The antibody covered a patch of loops and short strand segments on the head decoration protein, where exposed backbone and small residues lay among charged side chains. All structures and binding effects described here were inferred by computation, not observed in experiments.

Target sequence: MALFHTKVGLRGFHFEDFHLTFTLAAGIVAADAGKAVSLDTSAPNKVKLAGDGDTIVGRLATVEDRKVEGQLVGAVALKFANTLPIKAGQVVAVGDTVVGAGGGEVKKATAADPSKNFVGEIIGSEAVVVLI

Starting antibody Fv: VH: EVQLEESGGGLVTPGGSLRLSCAASGYTFSHYYMSWVRQTPEKRLEWVAFIRTVGGDASYPDTVKGRFTISRDDAKNTLYLQMSSLQSEDTAMYYCTRNDQGNFAYWGRGTTLTVSS VL: QAVVTQESALTTSPGETVTLTCRSSTGAVTEDNYANWVQEKPDHLFTGLIGATDYRFAGVPVRFSGSLIGGKAALTITGAQTEDEAIYFCALDYNDLWVFGGGTKLTVL

Structure prediction before any mutation:
């Protein structure tokens, strides 16, 4: 008996659209790709791994450490239907809206959220989140 | 059917090292968080390690932090626990678990570690 | 260090309703502790029953339910059966640090 679907998204497609390059908060590494990000208001055009309660701005796609320029940069999907990791212990369901739970993980929102995202599918310990 | 098969347990002297393995089948391994939990001879359960999918982030209690390392090989559907600086208190039956959204849903049959002189 | 406390033993009869509890030394158990319930049967057969306080895993009989009662996590077995004789452990999450209780031996006579 399959408890979770192994395929992603509407009609079985993952999609990511409208990527922008952001400056990344210190401490983000390449292995953080696929996590939720929120705005880091300490500087223009900067994101951090989504903190507890943060509105999700995007999904981190790439991490580039530009040591010569002294910058950490990455591509962020601003519109997507793709997986985000669920905070351990949470139970998130299809149709839920999610917010950050710290460290780029997500949890069920308890109030209306400006992103108006929704969970389209649960795959294992991850939620396929639709942000359009 | 979800199946988890632990192996690699045995008898080790104090200060020694050992790696446990957990072979997983019946599900898409790469999509699930996983843990190691041990049962002591006194029948107490102790959580010893937890590993996530994205980023491979791991969590440990203070009792094993710095001595134990959890890891996963998604291509081989295998979870590992590398243990070093073993002490008599580490004697236990070690179980791997598949965590459903972080909850301890499925358990293996365990492998025994004995740390003794 | 948080300590999670359970009854050491409880006895019930087939058809009866029994409730096991799980207490935290740090205060009331809340939804943020994501209480888990795990059943151990001979020989070392562990089965997850409940996660996130009240979420019953697939394949777990509906007679098992989880809740918060009086500041404790609770596992209720409605209409206990002889095969429910087992040891039941709870686990509470303290910001990604899981602590198991000592287990409750349930006898069904």
């Amino acid at each position: 008996m399959a408890l979770f679907h192994t395929k992603v998204g509407l009609r079985g497609f993952h999609f990511e659209d409208f990527h922008l390059t952001f400056t990344l908060a210190a401490g983000i590494v390449a292995a953080d790709a696929g996590k939720a990000v929120s705005l880091d208001t300490s500087a223009p055009n900067k994101v951090k791994l989504a903190g507890d309660g943060d509105t999700i701005v995007g999904r981190l796609a790439t991490v580039e450490d530009r040591k010569v320029e002294g910058q950490l940069v990455g591509a962020v999907a601003l519109k997507f239907a793709n997986t985000l990791p669920i905070k351990a212990g949470q139970v998130v369901a299809v149709g839920d809206t999610v917010v950050g739970a710290g460290g780029g993980e997500v949890k069920k929102a308890t109030a209306a959220d400006p992103s108006k995202n929704f969970v389209g599918e649960i795959i294992g310990s991850e939620a396929v989140v639709v942000l359009i | 059917e979800v199946q988890l098969e632990e192996s690699g347990g045995g008898l080790v002297t104090p200060g020694g090292s050992l790696r446990l393995s957990c072979a997983a089948s019946g599900y898409t391994f790469s999509h699930y968080y996983m843990s190691w939990v041990r049962q002591t001879p006194e029948k107490r359960l102790e959580w010893v390690a937890f590993i996530r999918t994205v980023g491979g982030d791991a969590s440990y209690p203070d009792t094993v932090k710095g001595r134990f390392t959890i890891s996963r090989d998604d291509a081989k559907n295998t979870l590992y626990l590398q243990m070093s600086s073993l002490q008599s208190e580490d004697t236990a039956m070690y179980y791997c678990t598949r965590n459903d959204q972080g909850n301890f849903a499925y358990w293996g049959r365990g492998t025994t570690l004995t740390v003794s002189s | 260090q948080a300590v999670v406390t359970q009854e050491s033993a409880l006895t019930t009869s087939p058809g009866e309703t029994v409730t096991l509890t799980c207490r935290s030394s740090t205060g009331a158990v809340t939804e943020d502790n994501y209480a888990n319930w795990v059943q151990e049967k001979p020989d070392h057969l562990f089965t997850g029953l409940i996660g996130a306080t009240d979420y019953r895993f697939a394949g777990v009989p509906v007679r098992f339910s989880g809740s918060l009662i009086g500041g404790k996590a609770a596992l209720t077995i409605t209409g206990a059966q002889t095969e429910d004789e087992a040891i039941y452990f709870c686990a509470l999450d303290y910001n990604d640090l899981w602590v198991f209780g000592g287990g409750t031996k349930l006898t069904v006579l």

Antibody residues are marked HC (heavy chain) or LC (light chain), and unmarked residues belong to the target. Numbering runs sequentially along each chain. Each round was compared with the parent, the best design up to that point.

In round 1, HC Gln101Ser in CDR-H3 left predicted binding about the same, and the parent was kept. Serine gave up glutamine's packing against Ile86 and its hydrogen bond to the Val92 backbone, but preserved the main-chain bonds to Gly89 and Ser125. A new hydrogen bond from HC His31 to Glu126 may have offset the loss.

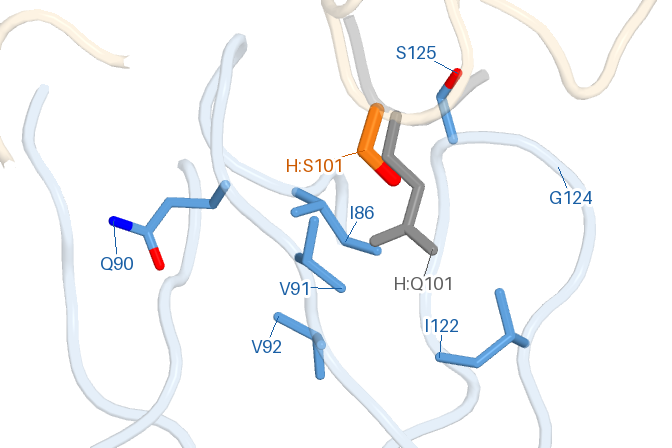
HC Gln101Ser near Ile86, Val92 and Ser125, with the old side chain gray, the new one orange and target residues blue. In every panel, a dashed line is a polar contact in that particular model; the description keeps to bonds found in a majority of the models.

Round 2 combined HC Gln101Met, HC Gly102Glu and LC Tyr34His, and underperformed in silico. In the parent, HC Gly102 had grazed Ala88, Gly89 and Ser125, while LC Tyr34 in CDR-L1 had lain against Gly89 and hydrogen-bonded to Gln90. The variant could not be placed reliably on the target, so its contacts offered no explanation.

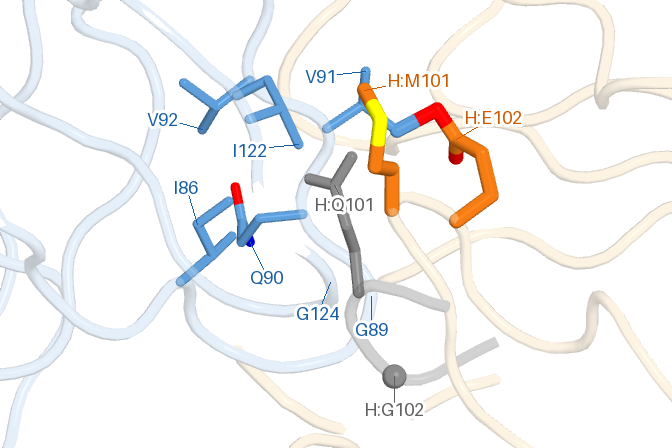
HC Gln101Met and HC Gly102Glu beside Ile86, Gly89 and Val92.

With HC Tyr32Phe and HC Thr53Tyr in round 3, predicted binding was weaker. HC Tyr32 in CDR-H1 had rested on Gly124, and HC Thr53 in CDR-H2 had hydrogen-bonded to Glu126. A bulky ring may have suited the threonine's site poorly, but the modelled complex was too uncertain to implicate either change.

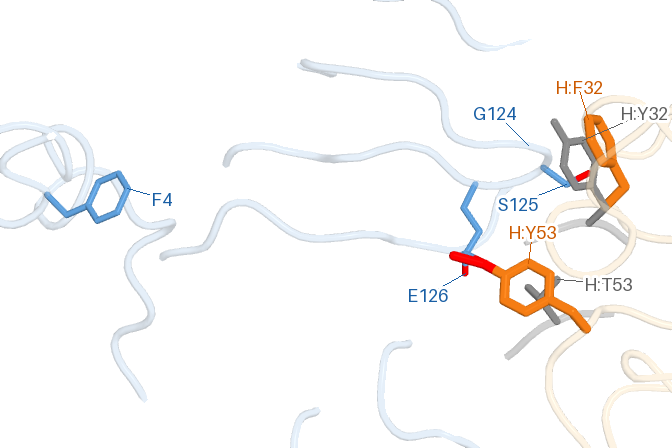
HC Tyr32Phe and HC Thr53Tyr near Gly124, Ser125 and Glu126.

Round 4 made the CDR-L2 change LC Phe57Leu, which far outperformed the parent in silico and was carried forward. Neither side chain touched the target consistently. Elsewhere, HC Gln101 gained packing against Val91 and lost its main-chain bonds to Gly89 and Ser125, while HC Asn103 stopped packing against Gly89. The effect was presumably indirect, and these shifts did not explain its size.

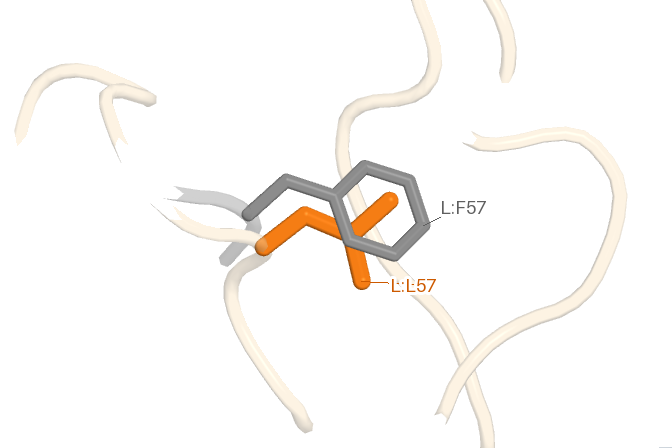
LC Phe57Leu, with no target residue near enough to draw.

Round 5 tested HC Arg52Asn in CDR-H2, and predicted binding was much weaker. Arginine's salt bridge with Glu105 became a hydrogen bond, and LC Ala52 lost contact with Val91. A short, neutral amide was apparently a poor substitute for a long, positive side chain opposite this carboxylate.

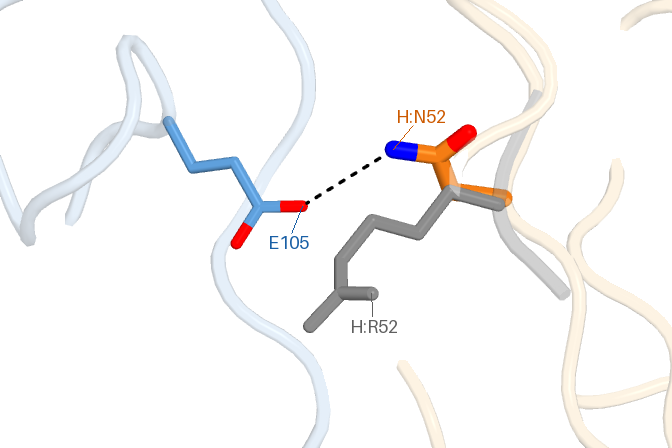
HC Arg52Asn opposite Glu105.

In round 6, HC Phe50Leu, HC Val54Thr and LC Tyr34Arg strengthened predicted binding, giving a new parent. In CDR-H2, HC Leu50 only grazed Ala88, where the ring had packed. HC Thr54 kept valine's contact with Gly34, lost those with Lys35 and Pro85, and used its hydroxyl to bond to Glu126. LC Arg34 reproduced tyrosine's contacts with Gly89 and Gln90. The added hydrogen bond was a plausible contributor, although no change was tested alone.

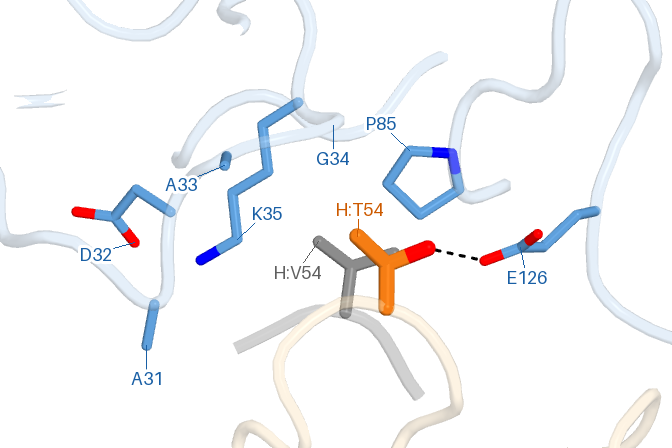
HC Val54Thr among Gly34, Lys35, Pro85 and Glu126.

Round 7 brought HC Thr54Leu, HC Asn99Tyr and LC Arg34Ser, which roughly matched the parent in silico and were not kept. Leucine traded the Glu126 bond for packing against Lys35 and Pro85. In CDR-H3, tyrosine added packing against Ala88 and Gly89 and a hydrogen bond to the Gly89 backbone. Serine lost Gln90 but also bonded to the Gly89 backbone, which HC Asn103 released. Gains and losses may have cancelled.

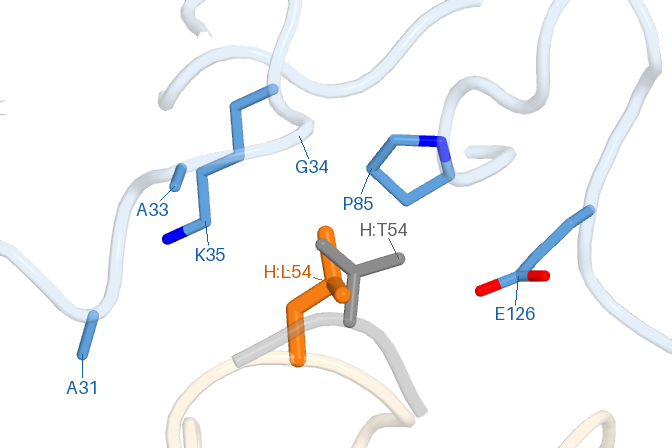
HC Thr54Leu near Gly34, Lys35, Pro85 and Glu126.

HC Gln101Asn, in round 8, made predicted binding much weaker. Glutamine had packed against Val91 and Val92 and bonded to the Val92 backbone, whereas asparagine, one methylene shorter, only skimmed the surface. HC Asn103 also lost its bond to Gly89. Length alone was an incomplete explanation, since the still smaller serine had been tolerated in an earlier parent.

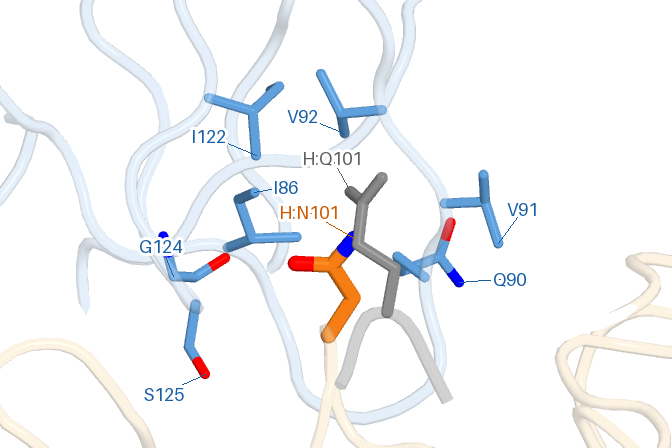
HC Gln101Asn beside Ile86, Val91 and Val92.

Round 9 paired HC Leu50Phe with HC Asn99Tyr, and the variant outperformed the parent in silico and replaced it. The restored phenylalanine packed against Ala88 again. Tyrosine kept asparagine's main-chain bond to Ser125 while covering Ala88 and Gly89 and bonding to the Gly89 backbone. Such small target residues probably left room for flat rings to approach. LC Asn95 gained a bond to Lys87, although LC Asp96 neared the like-charged Glu105, HC Tyr33 left Ala88, and HC Gln101 lost its Val91 packing and Val92 bond.

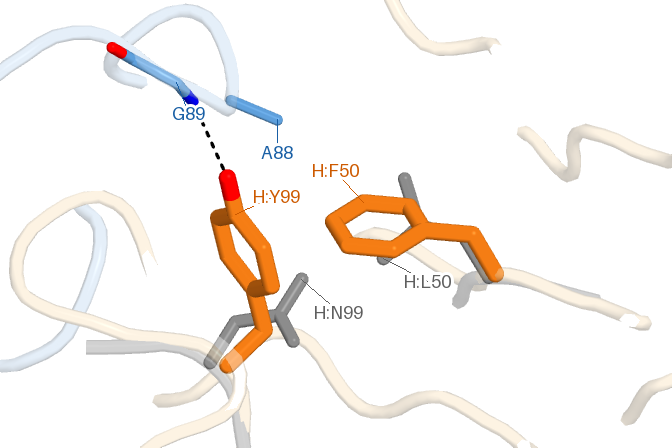
HC Asn99Tyr and HC Leu50Phe beside Ala88 and Gly89.

In round 10, HC His31Thr and LC Asp93Leu underperformed in silico. Threonine in CDR-H1 retained histidine's packing against Ile123 and main-chain bond to Ser125, and leucine in CDR-L3, like aspartate, merely brushed Ala88 and Gly89. HC Gln101 regained its Val91 and Val92 contacts, LC Trp98 shifted from Ala88 to Gly89, and LC Asn95 released Lys87. These mixed shifts gave no clear cause.

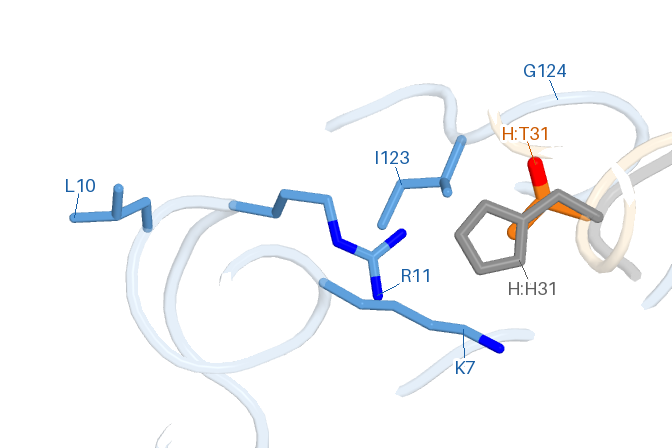
HC His31Thr near Arg11, Ile123 and Gly124.

Round 11 introduced HC Tyr33Val in CDR-H1, and predicted binding fell sharply. Valine preserved the contacts with Ser125 but lacked the reach and hydroxyl to bond to the Ile86 backbone. That loss probably mattered, along with those of LC Asn95 at Lys87 and LC Trp98 at Ala88.

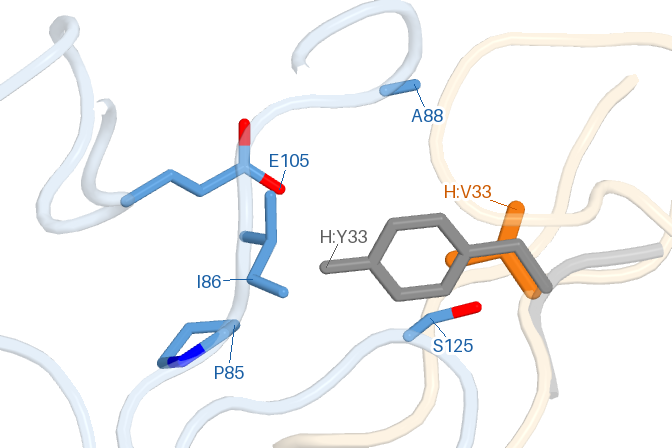
HC Tyr33Val near Ile86, Ala88 and Ser125.

After HC Gly55Leu in round 12, predicted binding was far weaker. This CDR-H2 glycine had formed a backbone-to-backbone hydrogen bond with Ala31, which leucine scarcely touched. The bond may have required the close approach or unusual backbone angles that glycine permits.

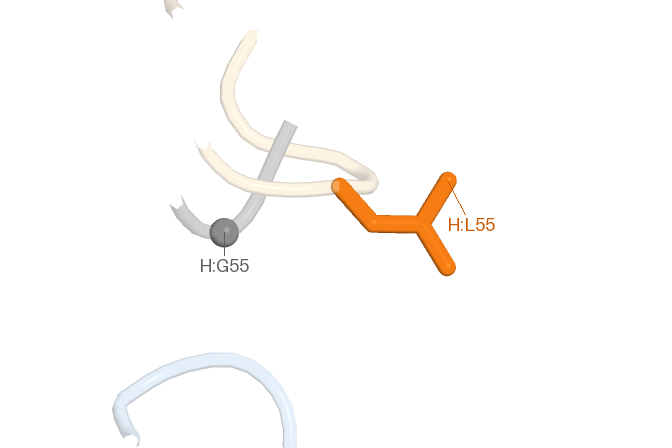
HC Gly55Leu, with the old binder laid onto the new pose and no target residue near enough to draw.

Round 13 combined HC Tyr32Asn, HC Asp57Pro and LC Asp93Gly, and greatly underperformed in silico. Asparagine still rested on Gly124, but proline removed the CDR-H2 salt bridge to Lys35, and glycine lost its predecessor's slight contact with Ala88 and Gly89. LC Asn95 and LC Asp96 also let go of Lys87. Leaving these lysines without their partners plausibly outweighed new contacts at Glu126 and Ile86.

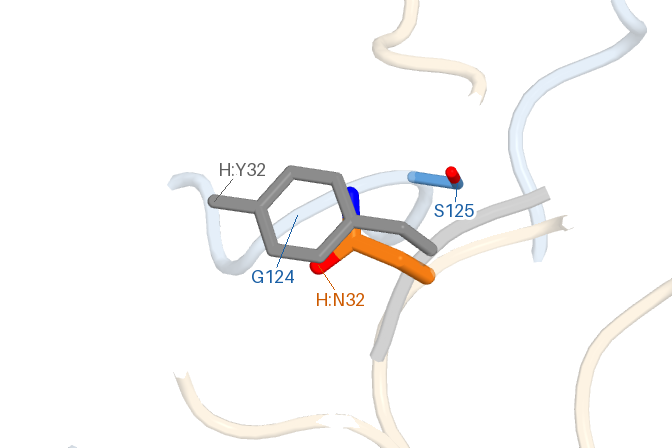
HC Tyr32Asn beside Gly124 and Ser125.

In round 14, HC Thr54Val, HC Tyr99Asp and LC Asp93Thr gave much weaker predicted binding. Valine packed as threonine had but could not bond to Glu126. Aspartate bonded to Ser125 but abandoned Ala88 and Gly89, LC Thr93 made no lasting contact, and LC Asn95 again released Lys87. The result was consistent with useful roles for the lost hydroxyl and ring, without separating them.

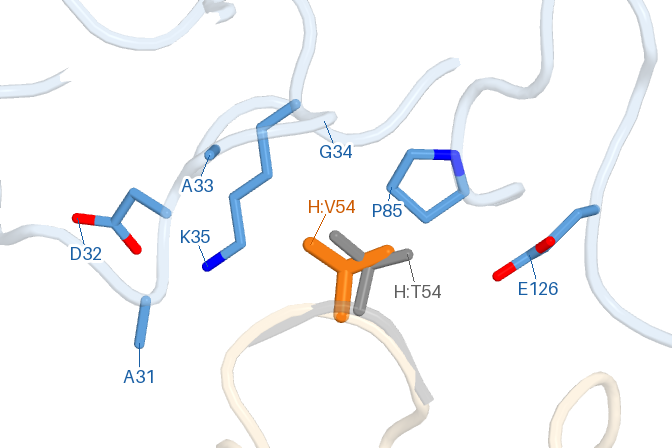
HC Thr54Val among Gly34, Lys35, Pro85 and Glu126.

The best design came from round 9 and far outperformed the start in silico. It carried HC Val54Thr, HC Asn99Tyr, LC Tyr34Arg and LC Phe57Leu.

Final sequences: VH: EVQLEESGGGLVTPGGSLRLSCAASGYTFSHYYMSWVRQTPEKRLEWVAFIRTTGGDASYPDTVKGRFTISRDDAKNTLYLQMSSLQSEDTAMYYCTRYDQGNFAYWGRGTTLTVSS VL: QAVVTQESALTTSPGETVTLTCRSSTGAVTEDNRANWVQEKPDHLFTGLIGATDYRLAGVPVRFSGSLIGGKAALTITGAQTEDEAIYFCALDYNDLWVFGGGTKLTVL

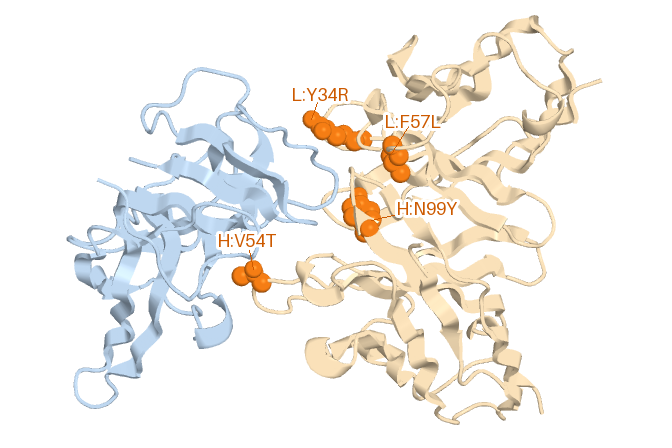
The final complex, with the target pale blue, the binder pale orange and side chains that differ from the start as orange spheres.

Overall, the predictions favored aromatic rings at HC 50 and HC 99 over the Ala88–Gly89 loop, and hydrogen bonds to exposed target backbone from HC Tyr33, HC Gly55 and HC Tyr99. They favored complementary charges, with HC Arg52 at Glu105, HC Asp57 at Lys35 and LC Asp96 at Lys87, and small hydroxyl side chains at HC 53 and HC 54 beside Glu126.

The clearest evidence, from single changes, favored leucine over phenylalanine at LC 57 and argued against asparagine at HC 52 or HC 101, valine at HC 33 and leucine at HC 55. The other preferences rested on combined changes and modelled contacts, and were less certain.